The target is a cysteine-rich small domain-containing protein, modelled with the sequence: MAYFDWFLAHNIKHQEIVKKLTCKGDDKEEIIAYFAYEHMCNAEPQFCPLYESHEKCHTMDNLNCYLCACPYFRFNDLGLKEINGMCVKSECSIHSRKATWFIYENVMHLDCSQCTIPHKTGFIRKHFDLMWKNIMSHSPVKGEAIASILKDR

The starting binder is a nanobody of 126 residues: QVQLVESGGALVQPGGSLRLSCAASGFTVSTLITRWYRQAPGKEREWVAAIHGDDGDKTYEDSVKGRFTISRDDARNTVYLQMNSLKPEDTAVYYCAATPSRHGNILRFLGLYDHWGQGTQVTVSS

Co-folded model of the target and the binder:
């Protein structure tokens, strides 16, 4: 399973929940409140693989799961770039001070576990869209864009 | 490259105790999130306990709280599950599973490296 497969599958799960809530007549604030970790962990156990073990992806009070990942998260399963001979498959587009790297099998991945901003309700309100994919629309980086960047060098 | 080997499963009487071991190689347990699961015959696999290598945080499934303790030994690169006050319903194959720490939880979402042991049988019976 690759980043893009996860992106598509997660959008489906998110959309199914949001459709259920909008059909029930929930407004924006009620939808956001539904996605509070403590509620989601019990109500939607298949939404996140961490729910079964009562784990949080970020150490924070009042974790909201509406924005799983972040609109600044970038990925390409074929690689975004290369650093010191290692392929980079994910990164933060705004270079947050809270973002770091982790390395697995010679591939570099974004680690933003210390960045809580996308899980705060204020941020979610500002970026709110009923379709999670629209909020995340820049997250998949096209391979042609990477090739174009390398050729300009 | 990451390998997990469980051991310590046995036949015990109700009320007895066992300690299960999950020996890791390829990563240090201080950089892993290690979880114990169990699967009884004819049932789905269920989560039992977790320990986070980075901060030592521990979580337990409700039915084992107060009876089971997860711990680790960094010198032996091993995670333990101490099981006390065992009941017949604790009978299962116990598996350890590991992912890199909270920092690598996105890879768990991708299914790229949930590393599993082979399992160890625990039987609680008179």
């Amino acid at each position: 399973m690759a980043y893009f497969d996860w992106f598509l599958a997660h959008n489906i799960k998110h959309q199914e929940i949001v459709k259920k809530l909008t059909c029930k007549g929930d407004d924006k604030e009620e939808i956001i409140a539904y996605f509070a970790y403590e509620h989601m962990c019990n109500a939607e156990p298949q939404f996140c693989p961490l729910y079964e073990s009562h784990e949080k992806c970020h150490t924070m009070d009042n974790l909201n799961c509406y924005l799983c990942a972040c609109p600044y998260f970038r990925f390409n399963d074929l690689g975004l770039k290369e650093i010191n001979g290692m392929c980079v498959k994910s990164e933060c587009s705004i270079h947050s001070r809270k973002a770091t790297w982790f390395i697995y099998e010679n591939v570099m991945h974004l680690d933003c576990s210390q960045c809580t901003i996308p899980h705060k309700t204020g941020f979610i309100r500002k970026h709110f869209d009923l379709m999670w994919k629209n909020i995340m629309s820049h997250s998949p980086v096209k391979g042609e864009a990477i090739a174009s960047i390398l050729k300009d060098r | 490259q990451v390998q997990l080997v469980e051991s310590g499963g046995a036949l015990v009487q109700p009320g007895g105790s066992l300690r299960l071991s999950c020996a890791a190689s390829g990563f240090t347990v201080s950089t892993l999130i290690t979880r114990w699961y169990r699967q009884a015959p004819g049932k789905e696999r269920e989560w039992v306990a977790a320990i986070h290598g980075d901060d030592g945080d521990k979580t337990y499934e409700d039915s084992v709280k107060g009876r089971f303790t997860i711990s680790r030994d960094d010198a032996r690169n091993t995670v333990y599950l101490q099981m006390n006050s065992l009941k017949p319903e604790d009978t299962a194959v116990y598996y350890c599973a590991a992912t890199p720490s909270r920092h690598g939880n996105i890879l768990r979402f991708l299914g790229l490296y949930d590393h599993w042991g082979q399992g160890t049988q625990v039987t609680v019976s008179s």

At the site, target E55 forms salt bridges with binder R35 and R108, while neighbouring E52, S53 and H54 meet the nanobody's framework. The binder's CDR3 loop covers a largely hydrophobic surface, formed by target A2, Y3, W6, P49 and L50 in helices and Y104 and H109 in strands. Numbering is sequential along each chain and follows no antibody scheme. All structures and binding outcomes are predictions, untested by experiment. Each trial makes one or more swaps in the template, the best design so far.

The first trial, R102K+L110P, gives a variant that is predicted to bind less strongly. In the template, binder R102 only grazes target S113, while L110 rests against target A2, Y3 and W6. The variant cannot be placed reliably. Proline may remove packing and distort the loop, but this trial cannot separate the two swaps.

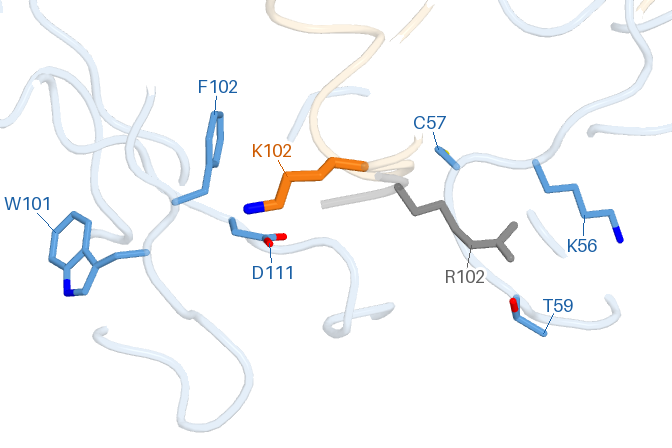
R102K near target K56, T59, F102 and D111, with the old side chain gray, the new one orange and target residues blue. Throughout, dashed lines are the polar contacts of just the one model drawn; the text follows the consensus of the predictions, so the two can differ.

Once H115V is made, the predicted interaction is undermined. Binder H115 forms a hydrogen bond with target Y104, which a valine side chain cannot do. That loss is a plausible cause, although the variant's pose is too uncertain to confirm it.

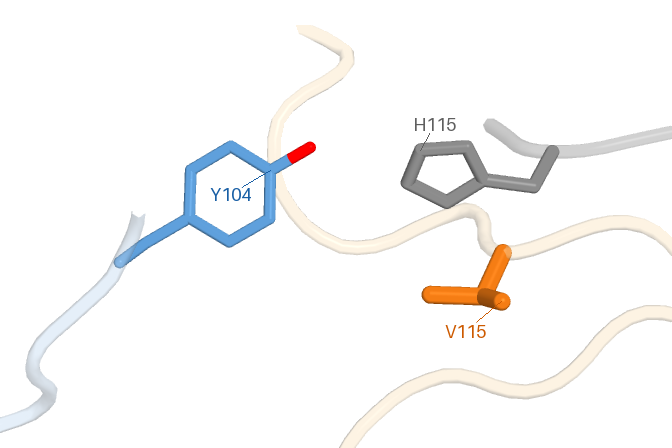
H115V beside target Y104.

Predicted binding with R35T worsens. The CDR1 arginine pairs with target E55, and threonine has neither the charge nor the reach to replace it. No dependable pose emerges, so the value of this salt bridge to the current template is an inference.

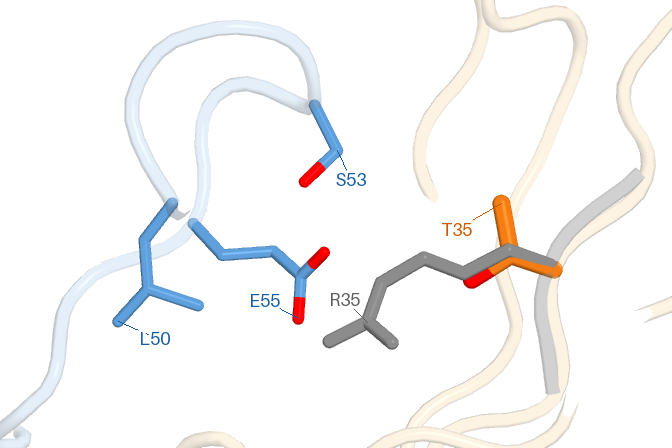
R35T near target L50, S53 and E55, with the variant laid onto the template's pose.

The computed verdict on R102K alone is reduced binding. This swap is therefore unfavorable here without L110P, whose own effect remains unknown. Lysine keeps the positive charge but gives no reliable pose, and the arginine's faint contact with target S113 does not explain the decline.

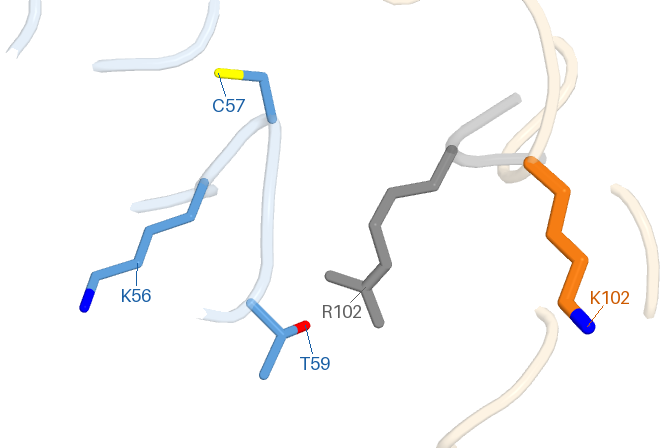
R102K near target K56, C57 and T59.

The next trial makes H103D in CDR3, and the predicted outcome is essentially no change. The histidine's hydrogen bond to target D111 disappears, and aspartate finds no steady partner. Binder F27 also loses its packing on target Y104, and binder Y37 its hydrogen bond to target E52. Gains elsewhere may compensate: binder R102 forms hydrogen bonds with target T59 and the K56 backbone, and binder R35 settles against target E55. The swap is not kept.

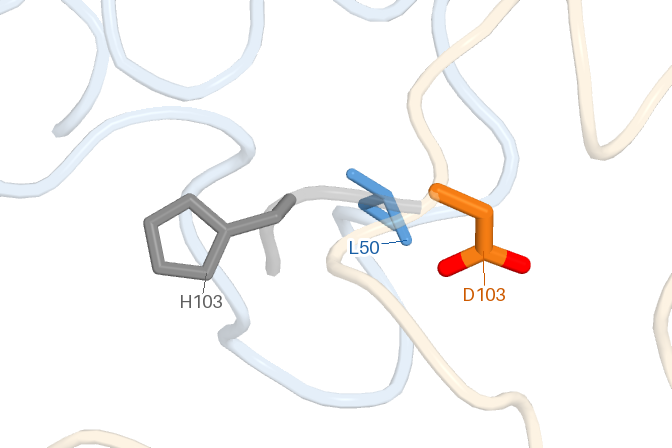
H103D near target L50, with the old binder laid onto the new pose.

The F109Y variant is expected to bind less strongly. Binder F109, in CDR3, lies against target P49 and L50. Tyrosine adds a hydroxyl that may be too bulky or too polar for this surface, though its placement is unresolved.

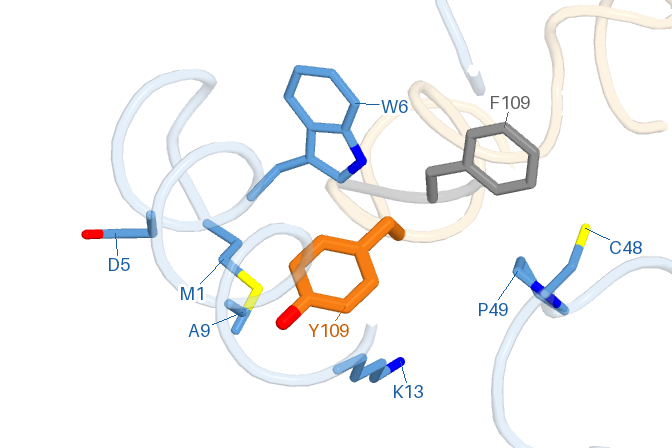
F109Y among target W6, A9, C48 and P49.

With L107K+R108L, the modelled interaction is weakened. In the template, binder L107 leans on target H109, and binder R108 pairs with target E55. The swaps put a charge at a packing position and remove one from a salt bridge. Either could be responsible, and the variant offers no trustworthy pose.

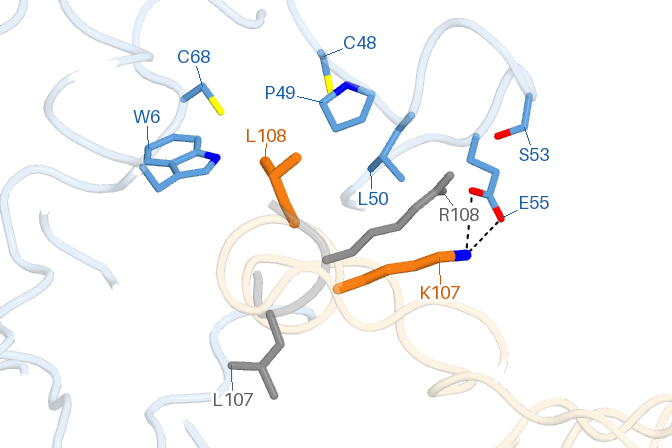
L107K+R108L near target W6, P49, L50 and E55.

Binding with R102T is predicted to worsen. Like lysine, the short, neutral threonine leaves the complex poorly defined, so loss of charge cannot account for both results. Arginine may help this template's CDR3 adopt its pose, but its slight contact with target S113 offers little evidence.

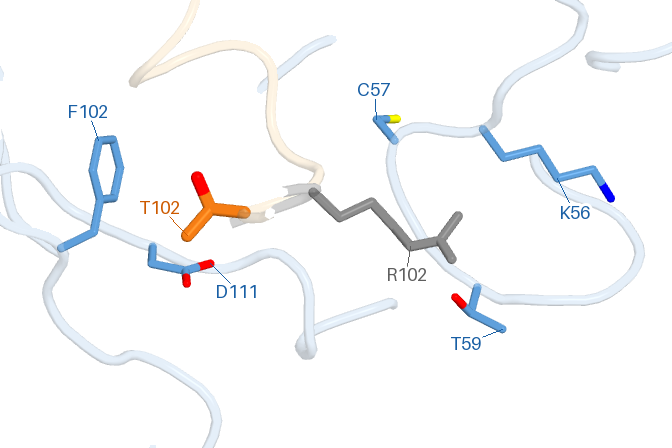
R102T near target K56, T59, F102 and D111, with the variant laid onto the template's pose.

For D57R, the computed verdict is improved binding. The CDR2 aspartate has no steady target contact, whereas arginine just reaches target K56 and T59. Elsewhere, binder R102 gains a salt bridge with target D111, and binder I106 and F109 gain packing on target A69 and H10, respectively. Since the arginine itself makes so little contact, and lies near a like-charged lysine, the benefit may come indirectly from a better seating of CDR3. This variant becomes the template.

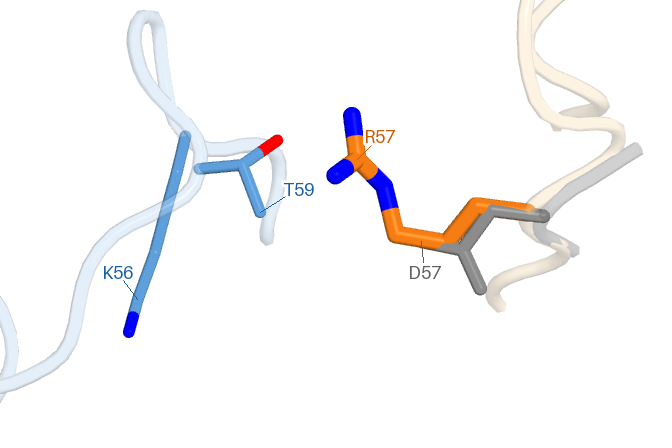
D57R beside target K56 and T59.

The binder next receives F109I, and the predicted outcome is an improvement. In the current template, the phenylalanine touches target W6, H10, C48, P49 and C68. Isoleucine concentrates on target C48, P49 and L50, while binder W47 gains a backbone hydrogen bond to target E52. Together with the earlier tyrosine result, this suggests that a compact, nonpolar side chain suits the spot better than a large ring. F109I is carried forward.

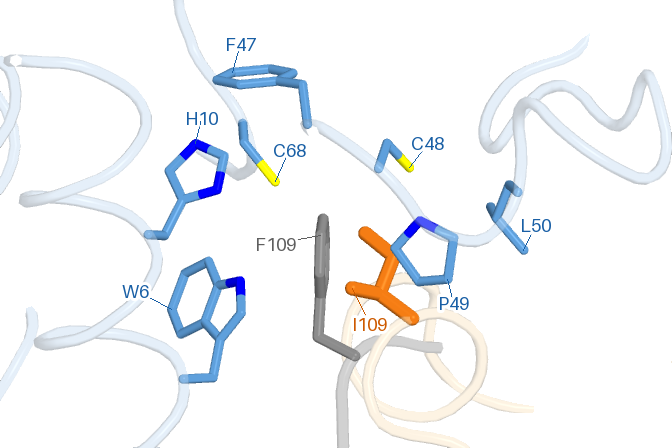
F109I among target W6, H10, C48, P49, L50 and C68.

The P100L variant is predicted to bind about as strongly as the template. Both proline and leucine sit against target F102, so either seems to supply enough nonpolar surface at this CDR3 position. The template keeps proline.

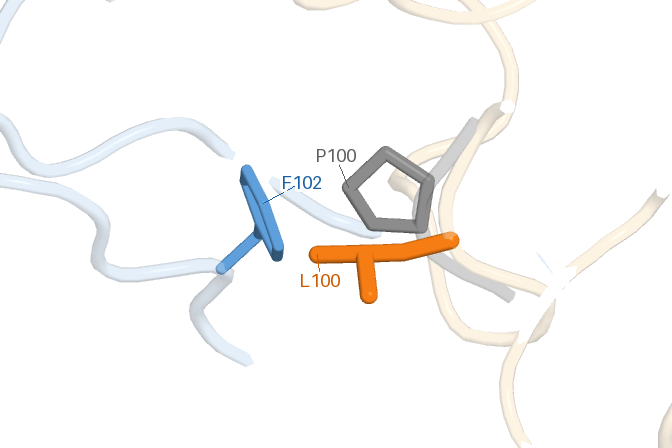
P100L beside target F102.

When R102K is made in the updated template, the predicted interaction is preserved. The binder's arginine now only brushes target F102, D111 and Q114, and lysine similarly skims F102 and D111. A swap that is unfavorable in the starting design is thus tolerated here, perhaps because the rest of the interface now holds the pose more securely. It is not adopted.

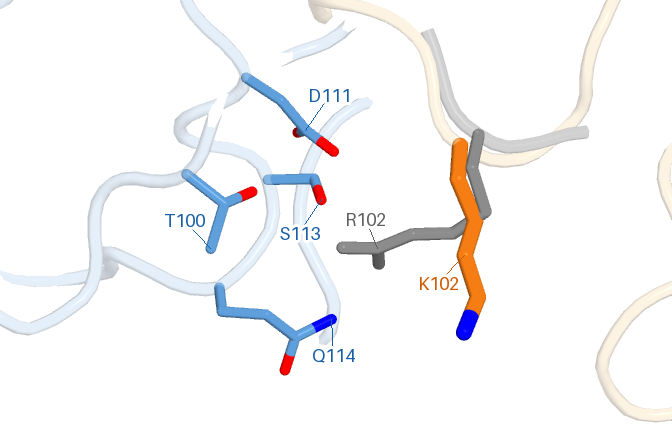
R102K near target D111, S113 and Q114.

Modelled binding with L110M holds. Methionine retains the leucine's contacts with target A2, Y3 and W6 and extends to M1, while binder N105 gains a hydrogen bond to target H58. These additions bring no clear advantage, suggesting that leucine already covers the patch adequately. Leucine stays.

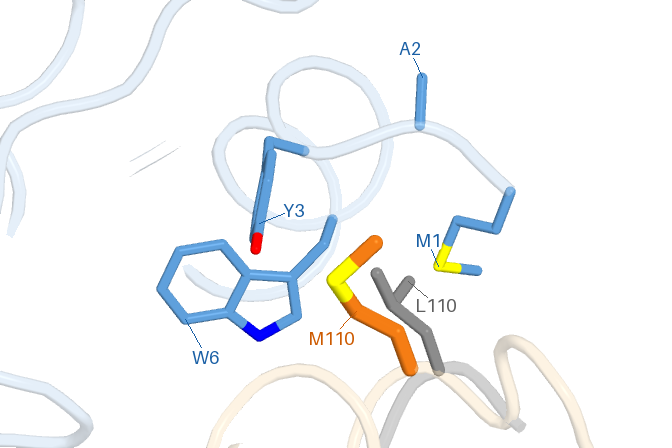
L110M among target M1, A2, Y3 and W6.

The verdict on I33P+S101T is stronger predicted binding. In CDR1, proline only grazes target E55, as isoleucine does. In CDR3, threonine rests on target F102, possibly through its added methyl group, where serine has no steady contact. Binder Y37 gains a hydrogen bond to target E52, and binder P100 gains packing on target Y104. Meanwhile, binder R35 loses its salt bridge to target E55, W47 its backbone hydrogen bond to target E52, and H103 its packing on target F102. The interface appears to shift broadly, and neither swap can be credited alone. Both enter the template.

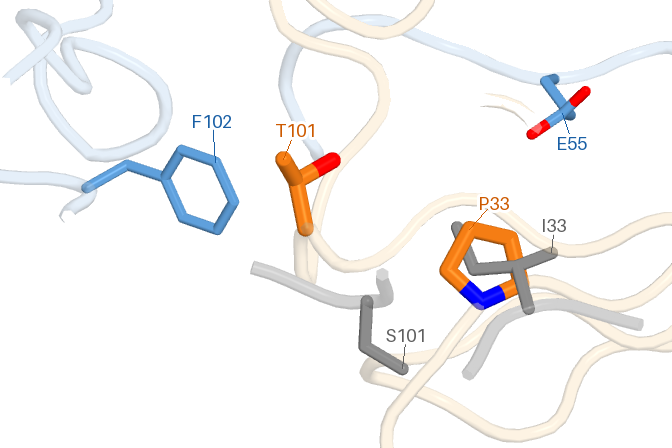
I33P+S101T with target E55 and F102.

A swap is then made in CDR3, G104E, and the predicted outcome is a decline. Glycine lightly touches target C57, while glutamate finds no steady partner. These contacts explain little, but the loop may need glycine's flexibility, or the new charge may be repelled by target D111. The template is unchanged.

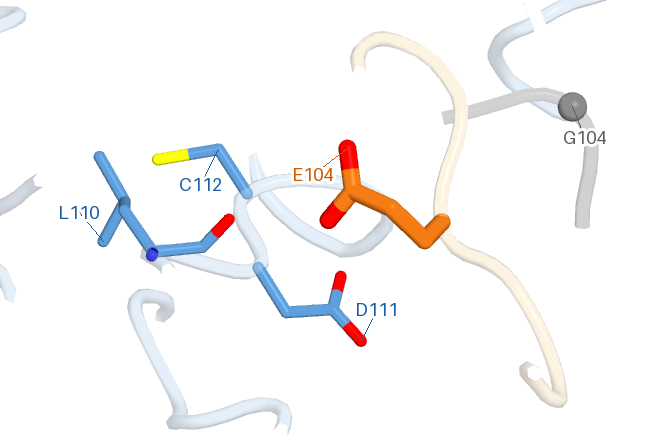
G104E near target L110, D111 and C112, with the old binder laid onto the new pose.

The best design carries I33P+D57R+S101T+F109I. It is predicted to bind far better than the start, with moderate confidence in the modelled interface. Its sequence is: QVQLVESGGALVQPGGSLRLSCAASGFTVSTLPTRWYRQAPGKEREWVAAIHGDDGRKTYEDSVKGRFTISRDDARNTVYLQMNSLKPEDTAVYYCAATPTRHGNILRILGLYDHWGQGTQVTVSS

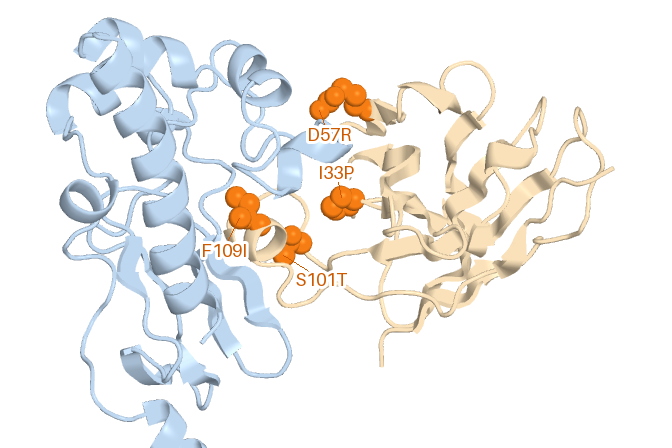
The final complex, with the target pale blue, the binder pale orange and the side chains that differ from the start as orange spheres.

Against this target, the predictions favor a hydrophobic CDR3 supported by polar contacts. Binder I106, L107 and L110 cover the region around target Y3 and W6, and a compact aliphatic residue at binder position 109 fits target C48, P49 and L50. The strand surface of target F102, Y104 and H109 takes packing from binder P100, T101 and Y113, and a hydrogen bond from H115. Along the target's polar stretch, E55 pairs with binder R108, while E52 to H54 receive packing from binder W47 and hydrogen bonds from binder Y37, H52, R57 and T59.

On the templates tried, the predictions disfavor tyrosine at binder position 109, valine at 115, glutamate at 104 and the L107K+R108L pair. Arginines at binder positions 35 and 102 are safest retained, although their roles appear to depend on the surrounding design.